Client: The target is a Knr4/Smi1-like domain-containing protein from Dysgonomonas.

Target sequence: MTSPYHKFLELFRANEYKIKHGKKGVVKQEWIDYTEQELGFPLPDSYKWWSKEFEYFKVEDEYVKYVSPPENYNIADIDSLLYLYKSQTINSPLSQNELTILEEGEGDALYYFLIEPGLKGNEYKVFCRDYMNEDDDFYADDFFKFLEMKIHQMK

Starting nanobody sequence: QVQLVETGGGLVQPGGSLKLSCAASGSTSDFLLTGWYRQAPGKQRELVATMLSDGSTDSEDSVKGRFTISRDNAKNTVYLQMNSLKPEDTAVYYCNAFLLTSSVNDYWGQGTQVTVSS

The predicted pose of the binder on its target:
Amino acid sequence: MTSPYHKFLELFRANEYKIKHGKKGVVKQEWIDYTEQELGFPLPDSYKWWSKEFEYFKVEDEYVKYVSPPENYNIADIDSLLYLYKSQTINSPLSQNELTILEEGEGDALYYFLIEPGLKGNEYKVFCRDYMNEDDDFYADDFFKFLEMKIHQMK
Amino acid sequence: QVQLVETGGGLVQPGGSLKLSCAASGSTSDFLLTGWYRQAPGKQRELVATMLSDGSTDSEDSVKGRFTISRDNAKNTVYLQMNSLKPEDTAVYYCNAFLLTSSVNDYWGQGTQVTVSS
Repeated sequence: MTSPYHKFLELFRANEYKIKHGKKGVVKQEWIDYTEQELGFPLPDSYKWWSKEFEYFKVEDEYVKYVSPPENYNIADIDSLLYLYKSQTINSPLSQNELTILEEGEGDALYYFLIEPGLKGNEYKVFCRDYMNEDDDFYADDFFKFLEMKIHQMK
Repeated sequence: QVQLVETGGGLVQPGGSLKLSCAASGSTSDFLLTGWYRQAPGKQRELVATMLSDGSTDSEDSVKGRFTISRDNAKNTVYLQMNSLKPEDTAVYYCNAFLLTSSVNDYWGQGTQVTVSS
């Protein structure tokens, strides 16, 4: 059996030419700790590792929602994971157990972690909410599979 | 670029211990992922244990509790401590590491033979 991290890194290497990403070391552990504290639940181990190693990915000109520094939390940034979560759960129809990680188009669809306590490594399933069809559908078993599917969709 | 060299293999009796070393020509603190793999004759290469860049580790169920991956960044060396060895642990053990520079590359050592035999 191959590590899911090994599989992800092989996928990334094969597709790096089409993936715009940030830099290792920009996202600090204290940014992740603050984010988890404000969310009230842990982030997936894979997402936390990805954040520290890559900062962000762009998928077809949209950011996978990223961890931002605590001092920027009062600055409106719809690509900030935490800012968007607070915006979508206070003033919008998303539930507190739905953490958006990608928005597509001009509000046509979004992808979110469905938060469920007790999962190994906090590897939440990803669902898609399609406002065109008014459907929530299962999309991926975890964050790395979500990224895999999005990367293969690019081209 | 980065070379990985495994040492510490050998012949050991069942129940014995070995510690494998993987010396890197580059900084192990820059590795995204480090792993030990093994390949027995006629078998596919299989994962044994991994270490993420933050030092967290995981190991396969067949070796969990018996094998431990560790790292010494001052020596740029990764280790595999193998305890309670069994004949089914007989294999060539490979060190693997991923590093992101201008692109992601993985590096493999040439392997070290571990033989567990009475």

Consultant: All structures and outcomes here are computed predictions, with no experiment behind them.

Client: The first step is F98->L in the binder's CDR3, where the phenylalanine rests against target H6, L9 and E10. What happens?

Consultant: It underperforms the starting design by a wide margin in silico, and the model cannot place the binder with confidence. Leucine is still hydrophobic, but it probably cannot cover this stretch of helix as a broad, flat ring does. F98 stays.

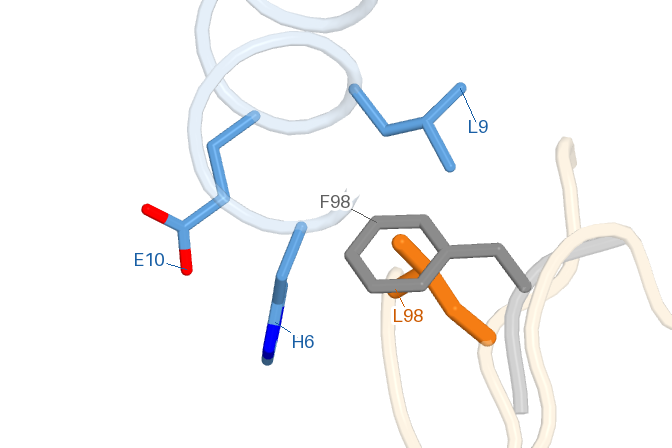
F98->L beside target H6, L9 and E10, with the old side chain in gray, the new one in orange and target residues in blue. In every panel, a dashed line is a polar contact in that particular model; the discussion ignores those that don't recur across predictions.

Client: What about L100->P? This CDR3 leucine only grazes target E16 and F54.

Consultant: The predicted effect is negative, so L100 is kept. No reliable pose emerges. Proline restricts the backbone and removes an amide hydrogen, so it may distort the loop even from a position with little contact.

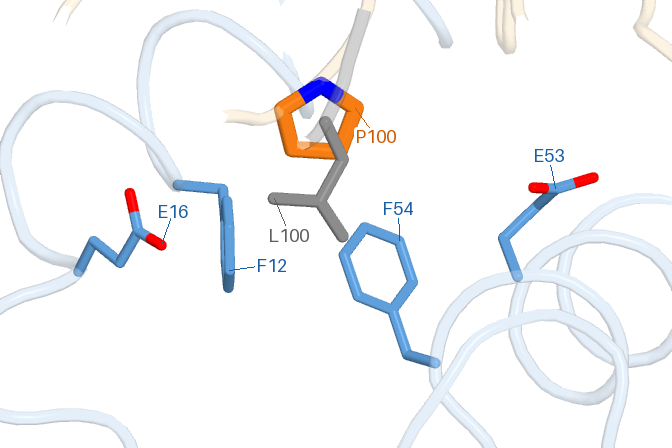
L100->P, laid onto the earlier design's pose, with target F12, E16, E53 and F54.

Client: In CDR2, S53 hydrogen-bonds to target W49 and E53. How does S53->K fare?

Consultant: By the model, it is far less likely to bind, and its placement is uncertain. A lysine might seem a natural partner for target E53, but the site presumably suits a short hydroxyl side chain better than a long, charged one. The starting design remains the running best.

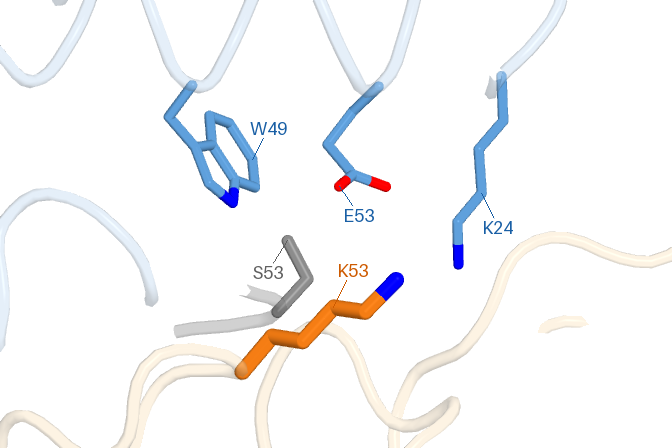
S53->K with target K24, W49 and E53.

Client: D106 in CDR3 forms a salt bridge with target R13. What does D106->E do?

Consultant: It outperforms the starting design in silico and becomes the running best. The glutamate keeps the salt bridge and adds a hydrogen bond to target H6, although it also lies near the negative charge of target E10. The reach of an extra methylene seems to be worth more than that repulsion costs.

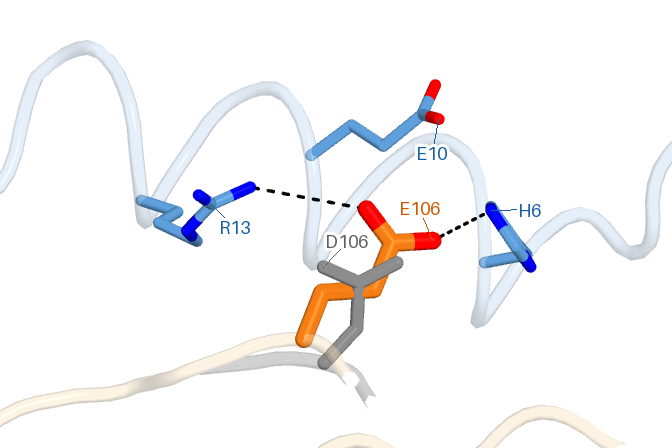
D106->E with target H6, E10 and R13.

Client: With E106 carried forward, the next step is T50->D in CDR2. The threonine makes only glancing contact with target S3.

Consultant: The prediction is essentially unchanged, and the substitution is not adopted. Aspartate does gain a hydrogen bond to target S3, but the cost of taking water away from a charged group may cancel the benefit.

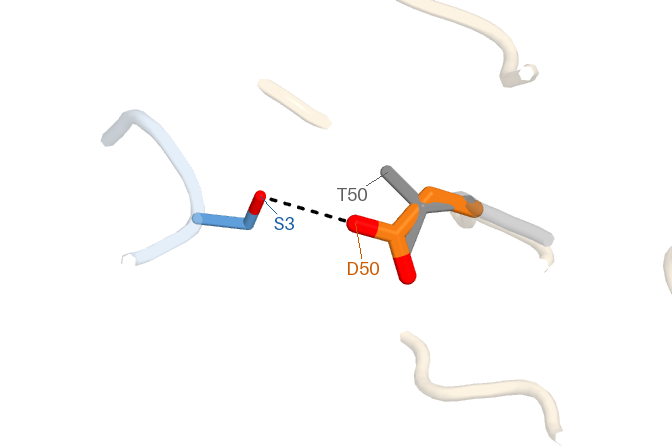
T50->D with target S3.

Client: And F98->Y, which adds a hydroxyl to the binder ring lying against target H6, L9 and E10?

Consultant: The predicted effect is strongly negative, so phenylalanine stays. Tyrosine keeps that packing and hydrogen-bonds to target H6 and E10, while binder framework residue Y37 stops packing against H6. In this design, the hydroxyl may unsettle the arrangement around the histidine, so more hydrogen bonds need not mean a better interface.

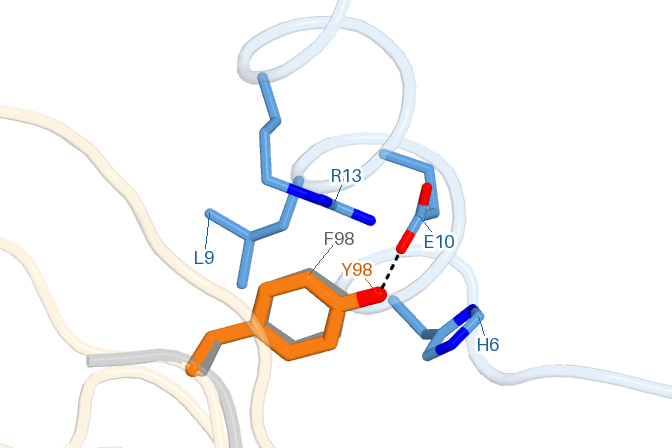
F98->Y with target H6, L9, E10 and R13.

Client: Back at the binder threonine that brushes target S3, what comes of T50->L?

Consultant: It underperforms the running best in silico and is dropped. Leucine makes no more contact with target S3 than threonine does. The contacts do not explain the loss, though the added hydrophobic bulk appears to find nothing useful to cover.

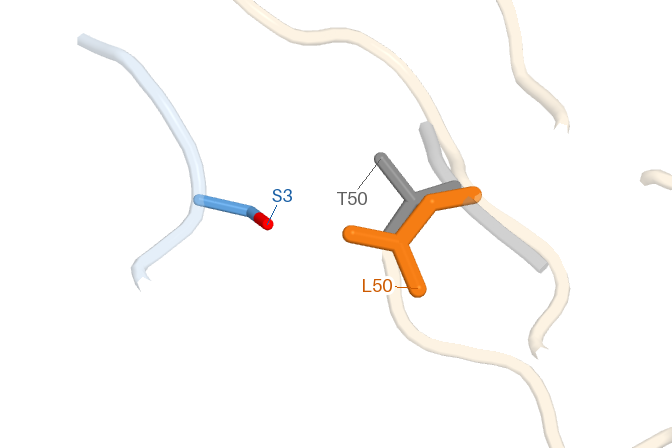
T50->L with target S3.

Client: N96, at the base of CDR3, has only slight contact with target H6. What about N96->S?

Consultant: That variant is much less likely to bind, by the model, and has no dependable pose. So little direct contact hardly accounts for this. The asparagine may instead support the loop or neighboring binder side chains, and it is retained.

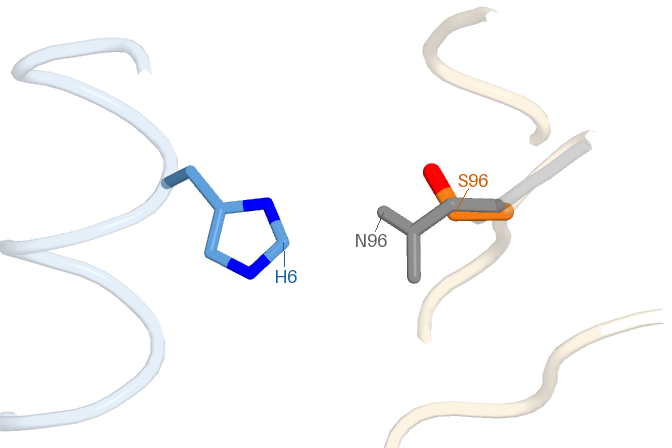
N96->S, laid onto the earlier design's pose, with target H6.

Client: In CDR1, L32 sits against target L9 and E53. How does L32->N compare?

Consultant: Its predicted effect is negative, and leucine is kept. Asparagine still meets target L9 and now hydrogen-bonds to E53. Elsewhere, binder D30 gains a backbone hydrogen bond with target K24, and binder Y37 and L100 pick up packing against target T2 and L9, respectively. However, Y37 loses both its hydrogen bond and its packing with target H6, and binder S53 loses its bond to target W49. A polar residue here seems to shift the interface into a less favorable fit.

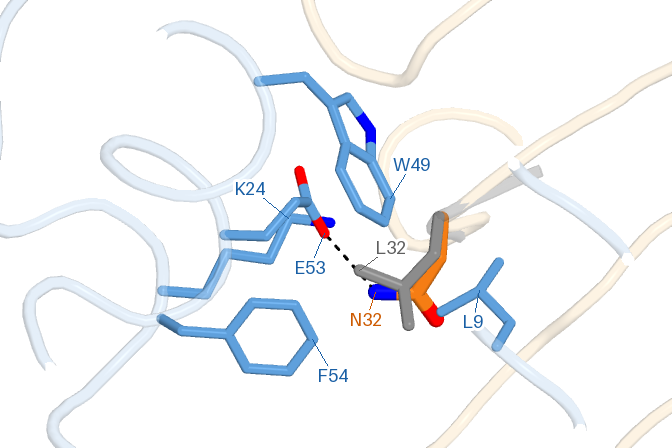
L32->N with target L9, K24, W49, E53 and F54.

Client: Its CDR1 neighbor L33 nestles against target Y5, H6 and L9. What does L33->V give?

Consultant: It underperforms badly in silico and is not kept. Valine holds on to target H6 and L9 but loses Y5. Being a carbon shorter and branched nearer the backbone, it probably cannot span the whole patch.

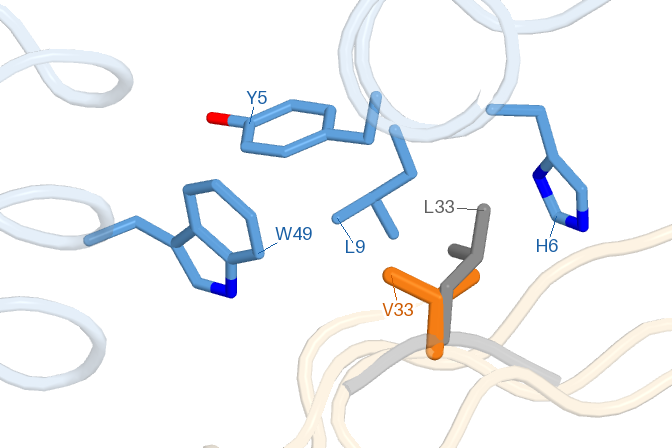
L33->V with target Y5, H6, L9 and W49.

Client: Next is S103->N in CDR3, where the serine just skims target E16.

Consultant: The model makes binding far less likely, so serine stays. Asparagine has the same marginal contact with target E16, which leaves the result unexplained by the interface. An effect on the loop's shape is one possibility.

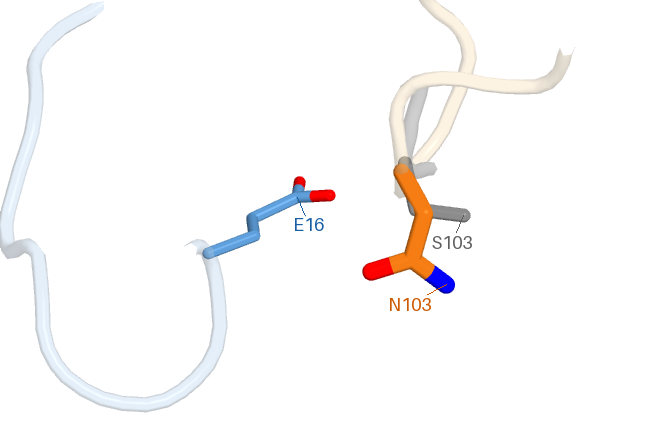
S103->N with target E16.

Client: V104 in CDR3 lies against target F12 and R13 and makes a backbone hydrogen bond to E16. What about V104->R?

Consultant: The predicted effect is large and negative, with no trustworthy placement of the binder. Arginine could in principle pair with target E16, but it would also bring a long, positive side chain to a packing site beside target R13. That is a plausible mismatch, and the running best stands.

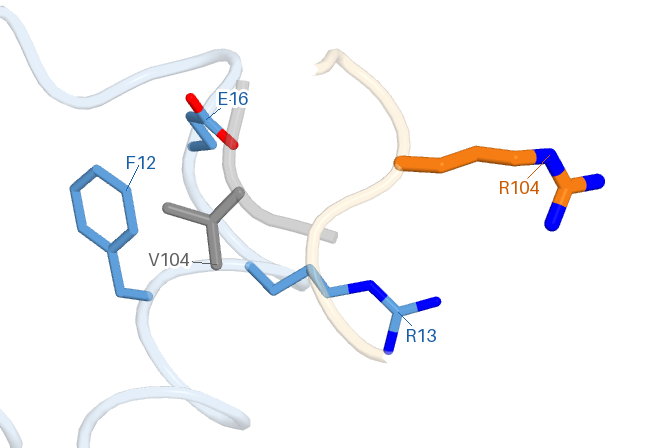
V104->R, laid onto the earlier design's pose, with target F12, R13 and E16.

Client: What does L33->I do? It swaps the binder leucine touching target Y5, H6 and L9 for its isomer.

Consultant: In silico, it falls far short of the running best. Isoleucine packs against target Y5 and L9 but no longer H6, and a new hydrogen bond from binder N96 to that histidine does not compensate. Like valine, it branches close to the backbone, which suggests that shape matters here even when size is preserved. Leucine stays.

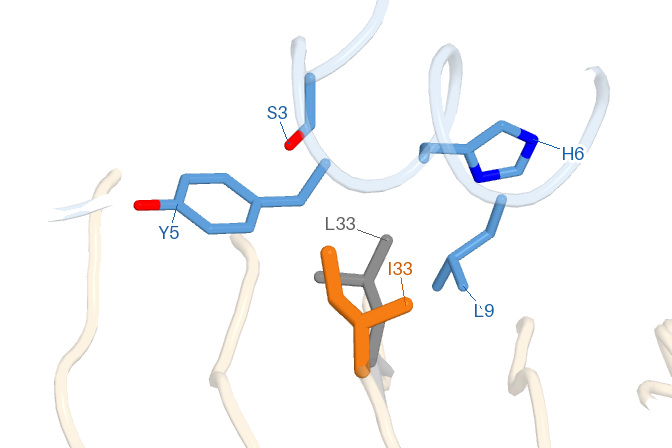
L33->I with target S3, Y5, H6 and L9.

Client: And V104->L? Again, the binder valine contacts target F12 and R13, with a backbone hydrogen bond to E16.

Consultant: This variant is more likely to bind, by the model, and becomes the running best, carrying L104 along with E106. Leucine preserves those contacts and also reaches target L9. Binder L32 gains packing against target W49 and F54, while binder Y37 gives up its hydrogen bond and packing with target H6, and binder S53 its bond to W49. A longer side chain that stays nonpolar probably fills the site better, with the wider packing outweighing those losses.

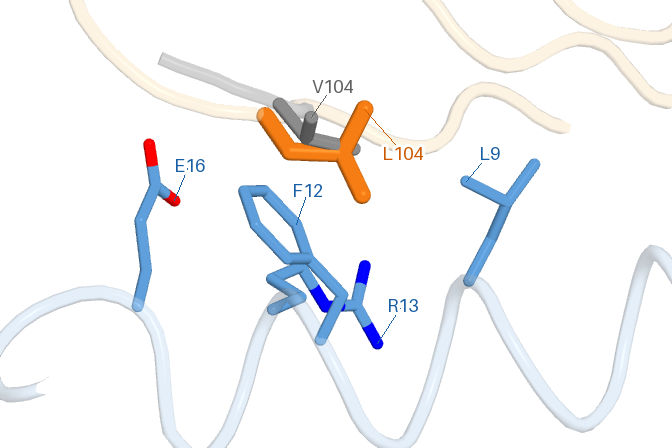
V104->L with target L9, F12, R13 and E16.

Client: On that design, how does L33->Y fare? The binder leucine still meets target Y5, H6 and L9.

Consultant: It underperforms heavily in silico and is discarded. The model settles on no convincing pose. Tyrosine is probably too bulky for a site that, judging also from valine and isoleucine, closely matches leucine's shape.

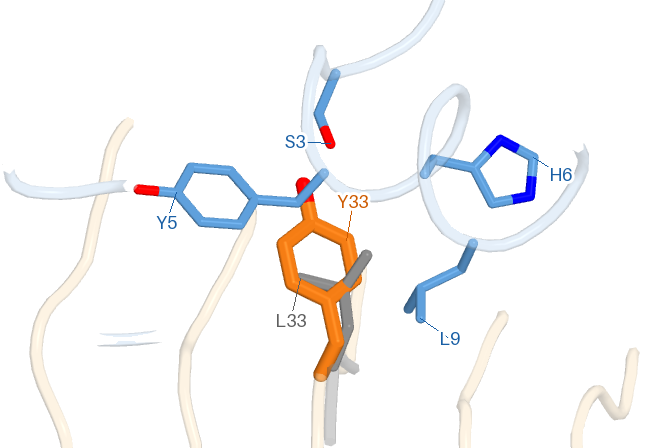
L33->Y, laid onto the earlier design's pose, with target S3, Y5, H6 and L9.

Client: What does F98->Y do now that the binder carries L104? Here the phenylalanine contacts target H6 and L9.

Consultant: The predicted effect is about neutral, so the running best keeps F98. Tyrosine hydrogen-bonds to target H6 and E10 and packs against both as well as L9, while binder E106 loses its bond to H6. Those changes may roughly cancel. The same substitution is strongly unfavorable alongside V104, so its effect evidently depends on the surrounding design.

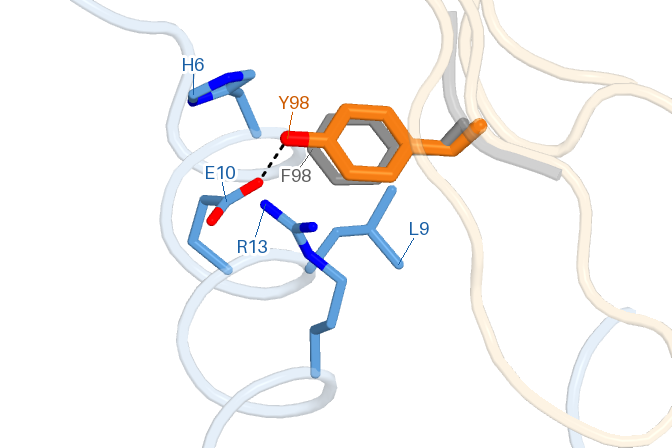
F98->Y with target H6, L9, E10 and R13.

Client: Which design comes out best overall?

Consultant: The one with V104->L/D106->E. It far outperforms the starting design in silico, although confidence in its predicted interface is only moderate.

Final sequence: QVQLVETGGGLVQPGGSLKLSCAASGSTSDFLLTGWYRQAPGKQRELVATMLSDGSTDSEDSVKGRFTISRDNAKNTVYLQMNSLKPEDTAVYYCNAFLLTSSLNEYWGQGTQVTVSS

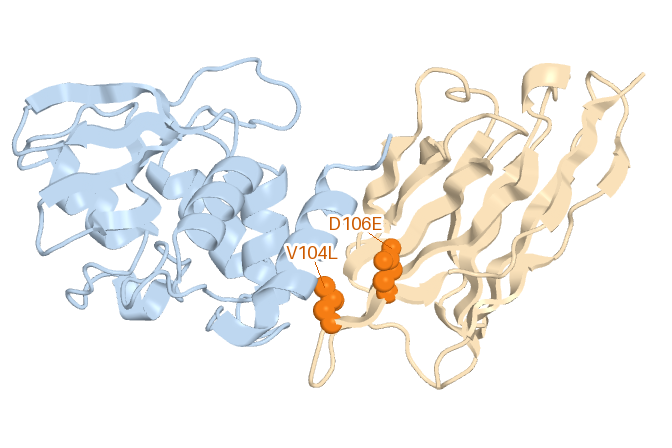
The whole final complex, with the target in pale blue, the binder in pale orange and the side chains of V104->L/D106->E as orange spheres.

Client: So what does this target want from a binder?

Consultant: The predictions favor well-fitted nonpolar side chains over the helical surface around target Y5, H6, L9, F12, W49 and F54. Target L9 is the hub, contacted by binder L32, L33, F98 and L104. Leucine is the best of the residues tried at 32, 33 and 104. Position 98 appears to need an aromatic ring, with tyrosine at best matching phenylalanine. Binder L100 and L52 extend the packing to target F54 and to Y5 and W49, respectively, while framework L47 meets the target's N-terminus.

Around that patch, the model favors polar groups of suitable reach: glutamate at binder 106 for target R13 and H6, and a small serine at 53 for target E53. Binder D54 forms a salt bridge with target K52, though like L47 and L52 it is untested by substitution.

The predictions argue against shortening, rebranching or enlarging binder L33, placing asparagine at 32 or proline at 100, and putting long, positive side chains at 53 or 104. They also favor leaving binder T50, N96 and S103 as they are, since a residue with little target contact is not necessarily free to change.